# A nanobody against a GNAT acetyltransferase

The starting design is a nanobody that sits on its target, a GNAT family acetyltransferase from Alphaproteobacteria, mainly through its CDR2 loop.

Target sequence: MRPGAPTTRPSNASSPPCNPIEVRIADQLAGGAPPTSSSPIVRPAGAEDIPALAAIIRGVGLFSAEEADDFVASLPAALAESQDGRQWLVTSDGSGAALFQPEPAPGVWNMLFLGVLPASRRRGVGRDLVIAVERRTIELGARMLLIDTSSLPAMAPARALYAFLGYEQVAEIPDYWAVGDSKWTFRRVLS

Starting nanobody: QVKLEESGGGSVQTGGSLRLTCAASGRTSGLLVMGWFRQAPGKEREFVSGINYYLGFSGYADSVKGRFTISRDNAKNTVDLQMNSLKPEDTAIYYCAATTSARLSSDSEEYDYWGQGTQVTVSS

Predicted structure:
Amino acid sequence: MRPGAPTTRPSNASSPPCNPIEVRIADQLAGGAPPTSSSPIVRPAGAEDIPALAAIIRGVGLFSAEEADDFVASLPAALAESQDGRQWLVTSDGSGAALFQPEPAPGVWNMLFLGVLPASRRRGVGRDLVIAVERRTIELGARMLLIDTSSLPAMAPARALYAFLGYEQVAEIPDYWAVGDSKWTFRRVLS
Amino acid sequence: QVKLEESGGGSVQTGGSLRLTCAASGRTSGLLVMGWFRQAPGKEREFVSGINYYLGFSGYADSVKGRFTISRDNAKNTVDLQMNSLKPEDTAIYYCAATTSARLSSDSEEYDYWGQGTQVTVSS
């Protein structure tokens, strides 16, 4: 996941968020409560999910309007034919989605994008998506899942979610996303 | 220390096709976006097309949508621009550009590395 400029979507009642995806996930964990039994089902995305994926891409605040338009325009081809083994999961109510792909090393996968709509915060959607990606990649023979994220202070709660789910930070690339915004790679052994 | 080399330029009649290739060499591991700009004499450099390697999407200027297709070769760090249904107004020097930023942008100032350019000429 490449975080962009901080977004205006809050991570909690008193502070504006810097990166809405990872801040929203951390909000859900900071409350301490697991998702209720009414949580939406996570499943592979299909062409019928493009409107929901578009809303998520536009709503996460990571992309300029131009970038979001381009990303959305690419979805029909991406969902019709996998590029580099990439796969999308989406919640059944369209509130969140994740994009992941295999790495060149056998059995290693990487979650490249995780997005949750603001209206679905505090419902455990981000946690459920990470768990669903783990289960899906295990079915595909994965031994390890990587998650790339931002080093910005606003992303600390999201990094705490990954730690809570058993991920360990294993790498840092300085200034990867922008000057002062490094890529931190988290890793979890799955099998 | 990234070097970009364009190839495939040349002359073609209106309605014809050309395929440009941009090859990146050197320290390419951090490149996340590659694309094409063009510049006609007396005009500003303008965005043509680009590809975001990280999230896997492409963008196109309105003037080329439906006629041009950008693609990449994952193994070679190359990007191709297939240009079909060429028009005289497509005549320009075409430049490959690349950046380590994960932002696919139509703003040339967002790109860190540039090739030398290749001439495309479309005659009536």
């Amino acid at each position: 996941m490449r975080p962009g400029a901080p977004t205006t979507r809050p991570s909690n009642a008193s502070s504006p968020p810097c990166n809405p995806i990872e801040v929203r996930i951390a909000d859900q964990l900071a409350g301490g409560a697991p998702p209720t039994s009414s949580s939406p089902i996570v499943r592979p995305a299909g062409a019928e999910d493009i409107p929901a994926l578009a809303a998520i891409i536009r709503g996460v605040g990571l992309f300029s309007a131009e970038e979001a338009d381009d990303f959305v325009a690419s979805l029909p081809a991406a969902l019709a034919e996998s590029q580099d083994g990439r796969q999308w999961l989406v919640t059944s109510d369209g509130s969140g989605a994740a994009l992941f792909q295999p790495e060149p090393a056998p059995g290693v996968w990487n979650m490249l994008f995780l997005g949750v709509l603001p209206a679905s915060r505090r419902r455990g959607v981000g946690r459920d998506l990470v768990i669903a990606v783990e289960r899906r990649t295990i079915e595909l023979g994965a031994r390890m899942l990587l998650i790339d994220t931002s080093s910005l202070p606003a992303m600390a709660p999201a990094r705490a979610l990954y730690a809570f789910l058993g991920y360990e930070q294993v790498a840092e690339i300085p200034d990867y996303w922008a000057v002062g915004d490094s890529k931190w790679t988290f890793r979890r052994v799955l099998s | 220390q990234v070097k970009l080399e364009e190839s495939g330029g040349g002359s073609v009649q209106t309605g014809g096709s050309l395929r440009l290739t941009c090859a990146a060499s050197g320290r390419t591991s951090g490149l996340l976006v590659m694309g094409w700009f063009r510049q006609a004499p007396g005009k500003e450099r303008e965005f043509v097309s680009g590809i975001n390697y990280y999230l896997g999407f492409s963008g196109y200027a309105d003037s080329v949508k439906g006629r041009f297709t950008i693609s990449r070769d994952n193994a070679k760090n190359t990007v191709d621009l297939q240009m079909n249904s060429l028009k005289p107004e497509d005549t320009a020097i075409y430049y490959c550009a690349a950046t380590t930023s994960a932002r696919l942008s139509s703003d040339s100032e967002e790109y860190d590395y540039w090739g030398q350019g290749t001439q495309v000429t479309v005659s009536s």

Numbering runs sequentially along each chain, with no antibody scheme. The binder's Tyr54, Leu55 and Phe57 lie on a largely hydrophobic target surface that includes Phe63, Phe71, Leu112 and Trp177. CDR1 touches the target's Tyr176, CDR3 reaches its Glu67, and framework Arg72 forms a salt bridge with its Asp84. However believable they look, all structures and outcomes here are computed, not measured.

## The loops around the hydrophobic surface

What happens when the binder's Tyr54 goes to Thr and Arg103 to Met? Tyr54 rests on the target's Leu112 and Trp177 and hydrogen-bonds to Asp148 and, through the backbone, Arg86. Arg103 grazes Ser64 and Glu67. The design ranks far worse, with no reliable placement. Losing the ring or the charge could matter, but their effects cannot be separated.

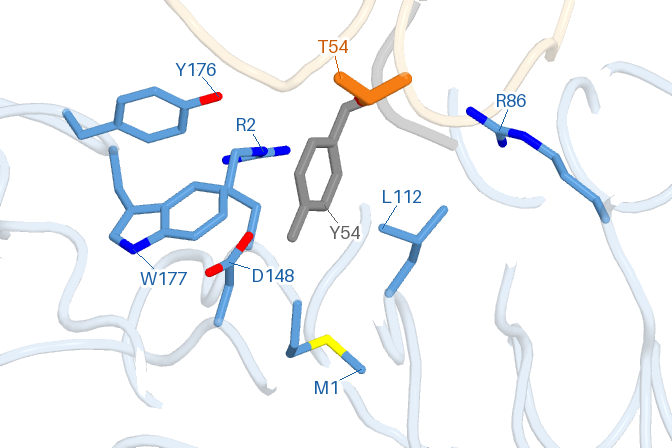
Tyr54 to Thr, overlaid on the earlier pose near Leu112, Asp148 and Trp177, with the old side chain gray, the new one orange and target residues blue. Only one of the repeated predictions is pictured each time, with dashes for its possible hydrogen bonds; some don't hold up in repeat predictions, and the text doesn't count them.

How about Leu32 to Lys, where the binder leans on the target's Tyr176? The modelled interaction gets much weaker, and the binding position becomes uncertain. A charged group probably suits this greasy contact poorly.

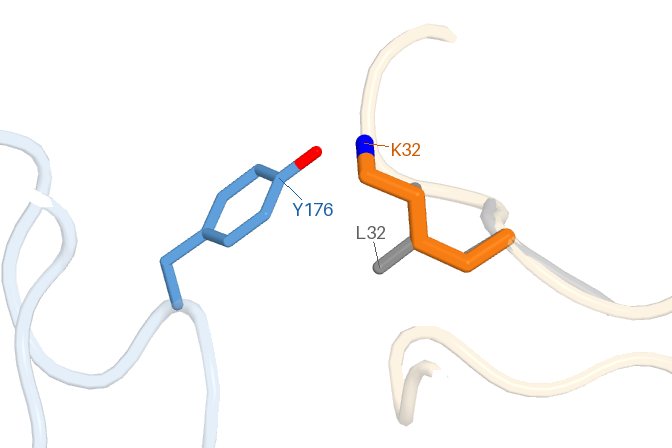
Leu32 to Lys, overlaid on the earlier pose beside Tyr176.

What do Gly56 to Asn, Leu104 to Ile and Ser105 to Leu do together? Gly56 brushes the target's Ser74 and Arg86, Leu104 makes a backbone hydrogen bond to Glu67, and Ser105 has no lasting contact. This design comes out far behind in the prediction. Without a dependable pose, contacts cannot explain why.

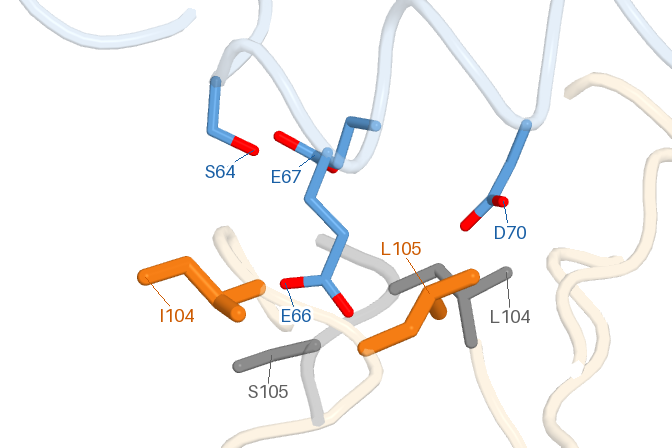
Leu104 to Ile and Ser105 to Leu, overlaid on the earlier pose near Glu66, Glu67 and Asp70.

And Leu32 to Ile, Tyr54 to Phe and Arg103 to Leu? The old residues meet the target at Tyr176, around Asp148 and lightly at Glu67, respectively. The result is far inferior by the score, again without a convincing pose. Phe lacks the hydroxyl for bonding to Asp148, though any of the changes could be responsible.

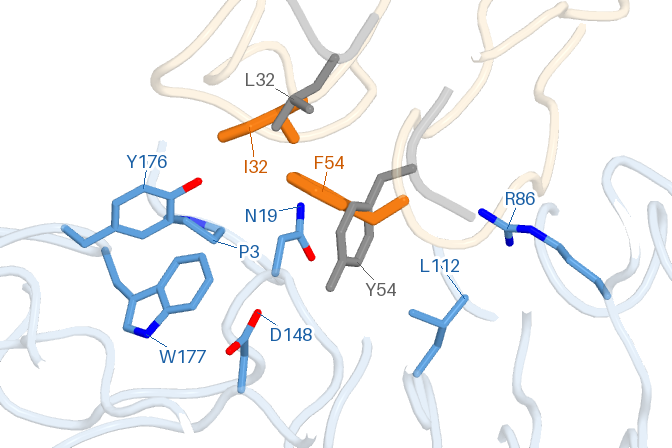
Tyr54 to Phe and Leu32 to Ile, with Asp148, Tyr176 and Trp177.

## The edges of the interface

What does Ser106 to Arg do, at a CDR3 position with no stable target contact? It ranks better and becomes the best design so far. The pose shifts, and Arg106 forms a salt bridge with the target's Asp70. A long, positive side chain likely suits this helix, which also carries Glu66 and Glu67.

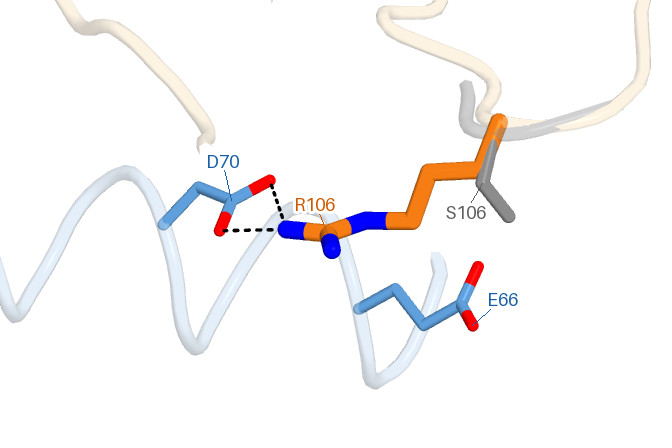
Ser106 to Arg beside Glu66 and Asp70.

With Arg106 kept, how do Leu32 to Met and Tyr53 to Gln fare? Leu32 now touches the target's Tyr176 and Trp177, and Tyr53 has a backbone hydrogen bond to Arg86. The ranking hardly moves, so neither change is kept. Met32 holds both contacts, plausibly because it too is hydrophobic. In the shifted pose, Gln53 only skims Arg86 and the binder's Ala102 leaves Trp177.

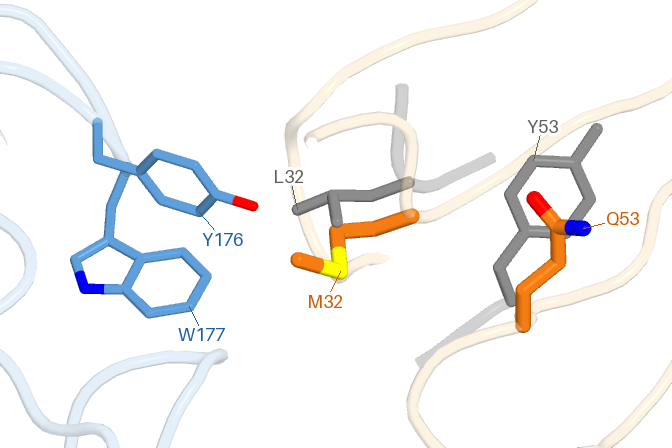
Leu32 to Met and Tyr53 to Gln, with Tyr176 and Trp177.

## CDR2, the pocket and the helix

What follows from Tyr54 to Val with Leu55 to Phe? Tyr54 spans the target's Leu112, Asp148 and Trp177, while Leu55 sits in a pocket of Phe63, Phe71 and Leu112. The modelled interaction gets stronger, and both changes carry forward. As the pose adjusts, Phe55 meets Phe63, Phe71, Phe113 and Trp177, while Val54 keeps Trp177 and the backbone bond to Arg86. Fuller aromatic packing may offset the lost Asp148 bond, so Tyr54 is not indispensable.

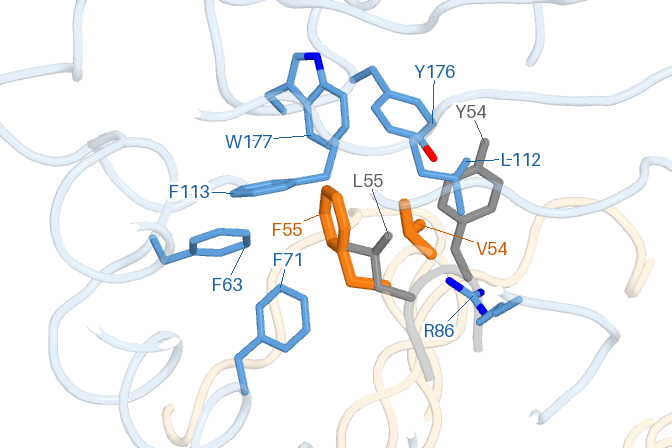
Leu55 to Phe and Tyr54 to Val among Phe63, Phe71, Phe113 and Trp177, with the old binder overlaid on the new pose.

What about Gly59 to His, where the binder only just reaches the target's Asp70? The design ranks far worse. His59 gains packing and hydrogen bonds with Glu66 and Asp70, but the binder moves. Its Ser58 and Leu104 lose backbone bonds to the target's Ser74 and Glu67, and Arg106 stops packing against Glu66. There may be too little room here for a bulky side chain.

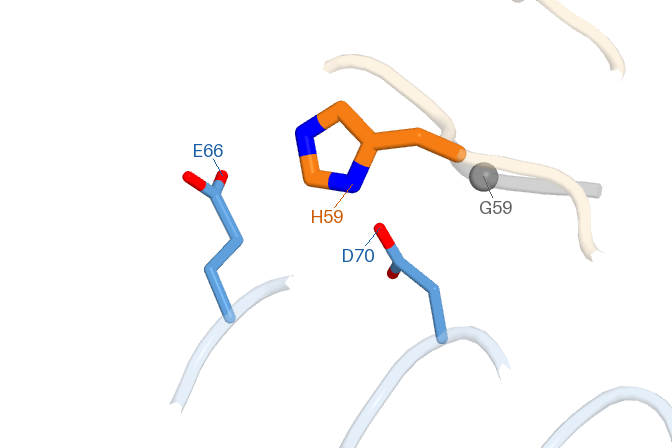
Gly59 to His beside Glu66 and Asp70.

Does it matter if Phe55, lodged among the target's aromatic rings, goes back to Leu? The design is inferior by the score. Leu55 regains Leu112 but gives up Phe113 and Trp177. This isolates position 55: alongside Val54, Phe is preferred, probably because it fills the pocket better.

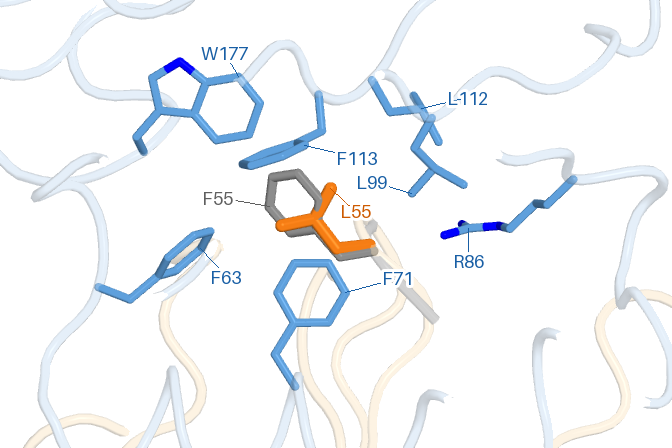
Phe55 to Leu among Phe63, Phe71, Leu112, Phe113 and Trp177.

## CDR1 and the residues flanking the pocket

What is the effect of Arg27 to Asn, at a CDR1 position that makes no consistent contact? The prediction is essentially level, and Arg27 stays. Asn27 does not engage the target either, which likely explains the indifference.

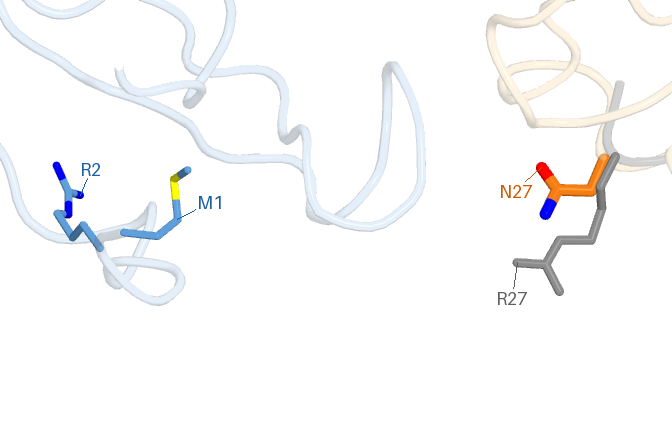
Arg27 to Asn, with the target's Met1 and Arg2.

How do Leu32 to Met, Phe57 to Tyr and Ala102 to Pro work together? Leu32 lies against the target's Tyr176, Phe57 against Asp70 and Phe71, and Ala102 against Trp177. The design comes out behind in the prediction. The new residues keep those partners, but the pose moves and Leu104 loses its backbone bond to Glu67. Proline might constrain CDR3 awkwardly, though no change is isolated.

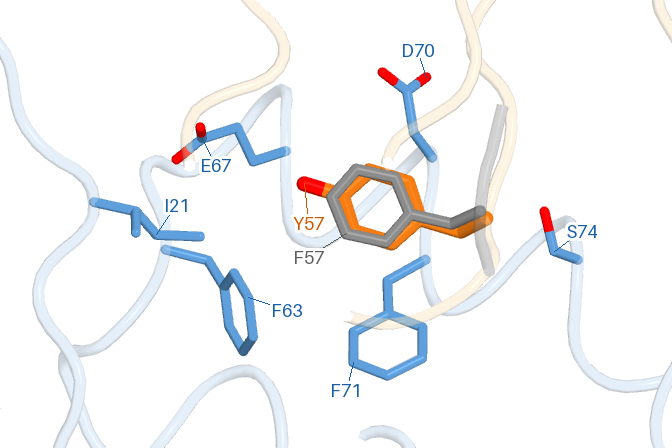
Phe57 to Tyr near Phe63, Asp70 and Phe71.

What of Arg27 to Gln, Gly59 to Leu and Leu104 to Tyr? Arg27 stays clear of the target, Gly59 grazes its Asp70, and Leu104 bonds to its Glu67. The modelled interaction gets much weaker. Tyr104 spreads over Glu66, Glu67 and Asp70, hydrogen-bonding to the last, but binder positions 53 and 54 lose their backbone bonds to Arg86, and Ser58 loses Ser74. Added bulk at 59 or 104 may lever CDR2 out of place.

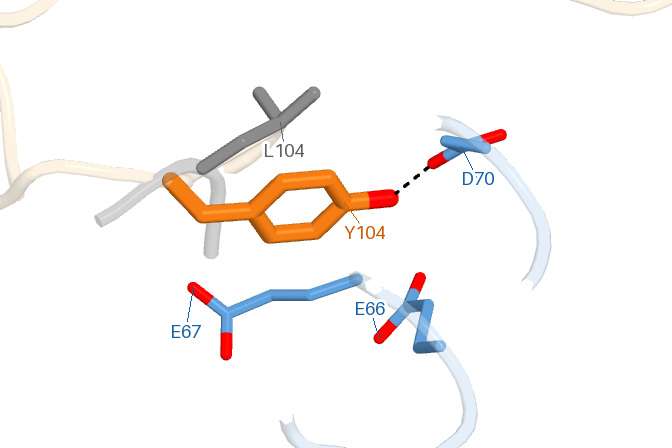
Leu104 to Tyr beside Glu66, Glu67 and Asp70.

Where do Val54 to Trp, Phe57 to Asn and Leu104 to Asn lead? Val54 contacts the target's Arg86 and Trp177, Phe57 covers Asp70 and Phe71, and Leu104 holds Glu67. The design ranks far worse and finds no trustworthy pose. Trp may be too large, or Asn too polar beside Phe71, but the cause is unresolved.

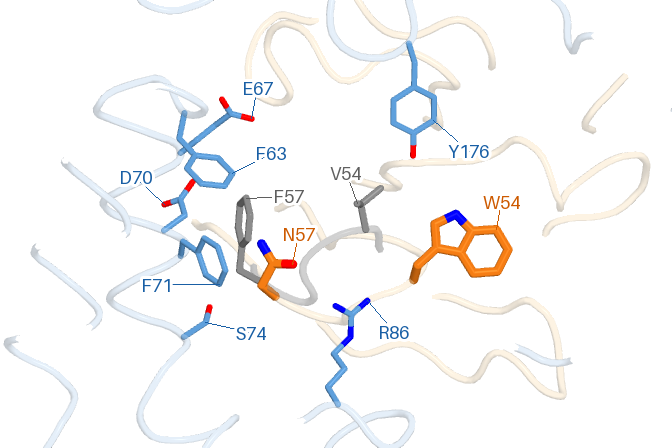
Val54 to Trp and Phe57 to Asn, overlaid on the earlier pose near Asp70, Phe71 and Arg86.

## Around the target's Trp177 and Arg86

What comes of Tyr53 to Leu, Val54 to Tyr and Ala102 to Phe? Tyr53 and Val54 make backbone bonds to the target's Arg86, and Val54 and Ala102 touch Trp177. The design is superior by the score and becomes the best design so far. Tyr54 recovers Leu112 and the Asp148 hydrogen bond, Phe102 lies on Trp177, and Leu53 only brushes Arg86. A shift also brings the binder's Phe57 onto Phe63 and Glu67. Pairing Tyr54 with Phe55 may explain the gain, although the changes come together.

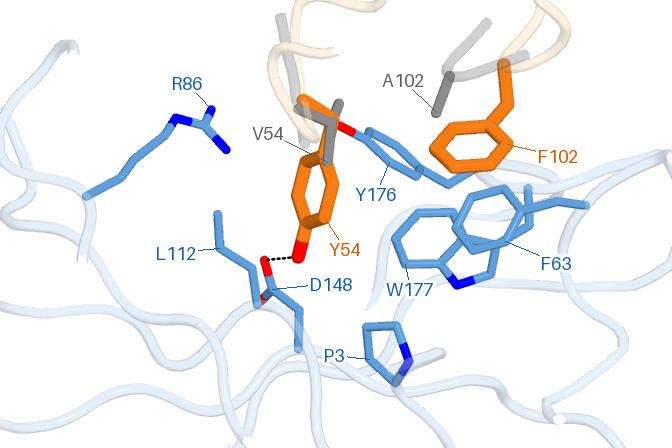
Val54 to Tyr and Ala102 to Phe, with Leu112, Asp148 and Trp177.

From there, what do Phe55 to Val, Ser58 to Asn and Arg103 to Lys do? Phe55 fills the pocket, and Ser58 bonds through the backbone to the target's Ser74. Arg103, though near the like-charged Arg2, forms a salt bridge with Glu67 and a hydrogen bond to Leu62's backbone. The design falls far behind in the prediction, with no settled pose. Val probably underfills the pocket, consistent with Leu trailing Phe, but the other changes may contribute.

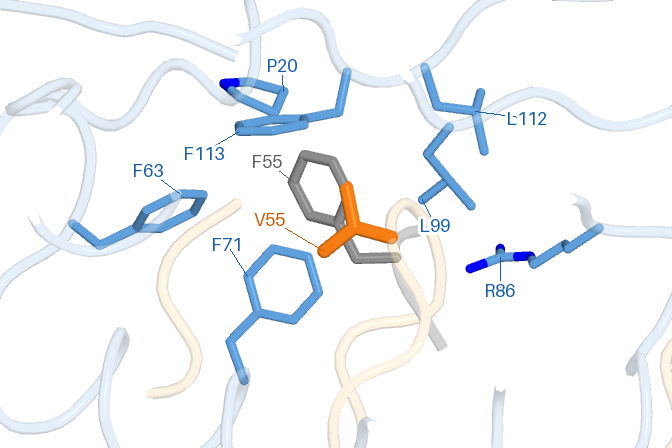
Phe55 to Val, overlaid on the earlier pose among Phe63, Phe71, Leu112 and Phe113.

And Phe102 to Gly, which removes the ring resting on the target's Trp177? The design ranks about the same, and Phe102 stays. Gly102 merely skims Glu67 in a shifted pose. The ring therefore seems to add little, pointing toward positions 53 and 54 for the earlier gain.

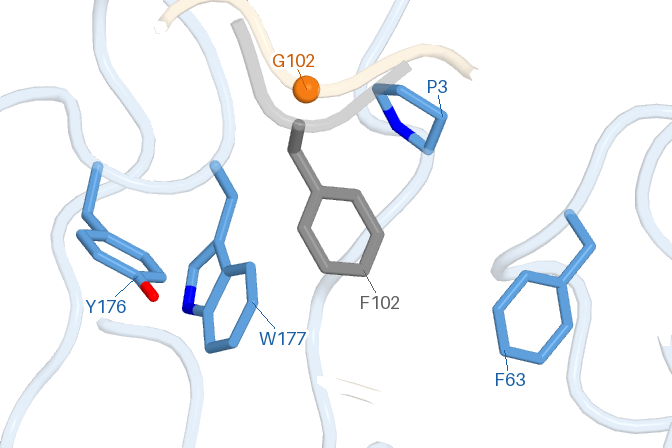
Phe102 to Gly near Tyr176 and Trp177.

## What this target wants

The best design overall carries Tyr53 to Leu, Leu55 to Phe, Ala102 to Phe and Ser106 to Arg. It ranks far better than the start, with a confidently predicted interface.

Final nanobody: QVKLEESGGGSVQTGGSLRLTCAASGRTSGLLVMGWFRQAPGKEREFVSGINLYFGFSGYADSVKGRFTISRDNAKNTVDLQMNSLKPEDTAIYYCAATTSFRLSRDSEEYDYWGQGTQVTVSS

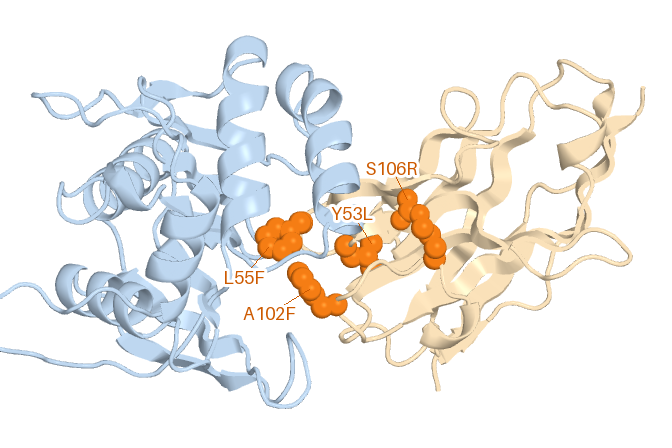
The final complex, with the target pale blue, the binder pale orange and side chains that differ from the start as orange spheres.

The predictions favor an aromatic CDR2: Phe55 in the target's pocket of Phe63, Phe71, Leu112 and Phe113, with Tyr54 reaching Asp148 and Trp177 and Phe57 against the helix. They also favor positive CDR3 side chains facing that helix's acids, most clearly Arg106 at Glu66 and Asp70, with Arg103 retained at Glu67. Binder position 32 appears to want a hydrophobic residue against Tyr176, while 27 and 102 allow some freedom.

They disfavor Lys at 32, a smaller side chain at 55 and bulk at 59. New contacts do not seem worth having if they cost the backbone hydrogen bonds to the target's Arg86, Ser74 and Glu67.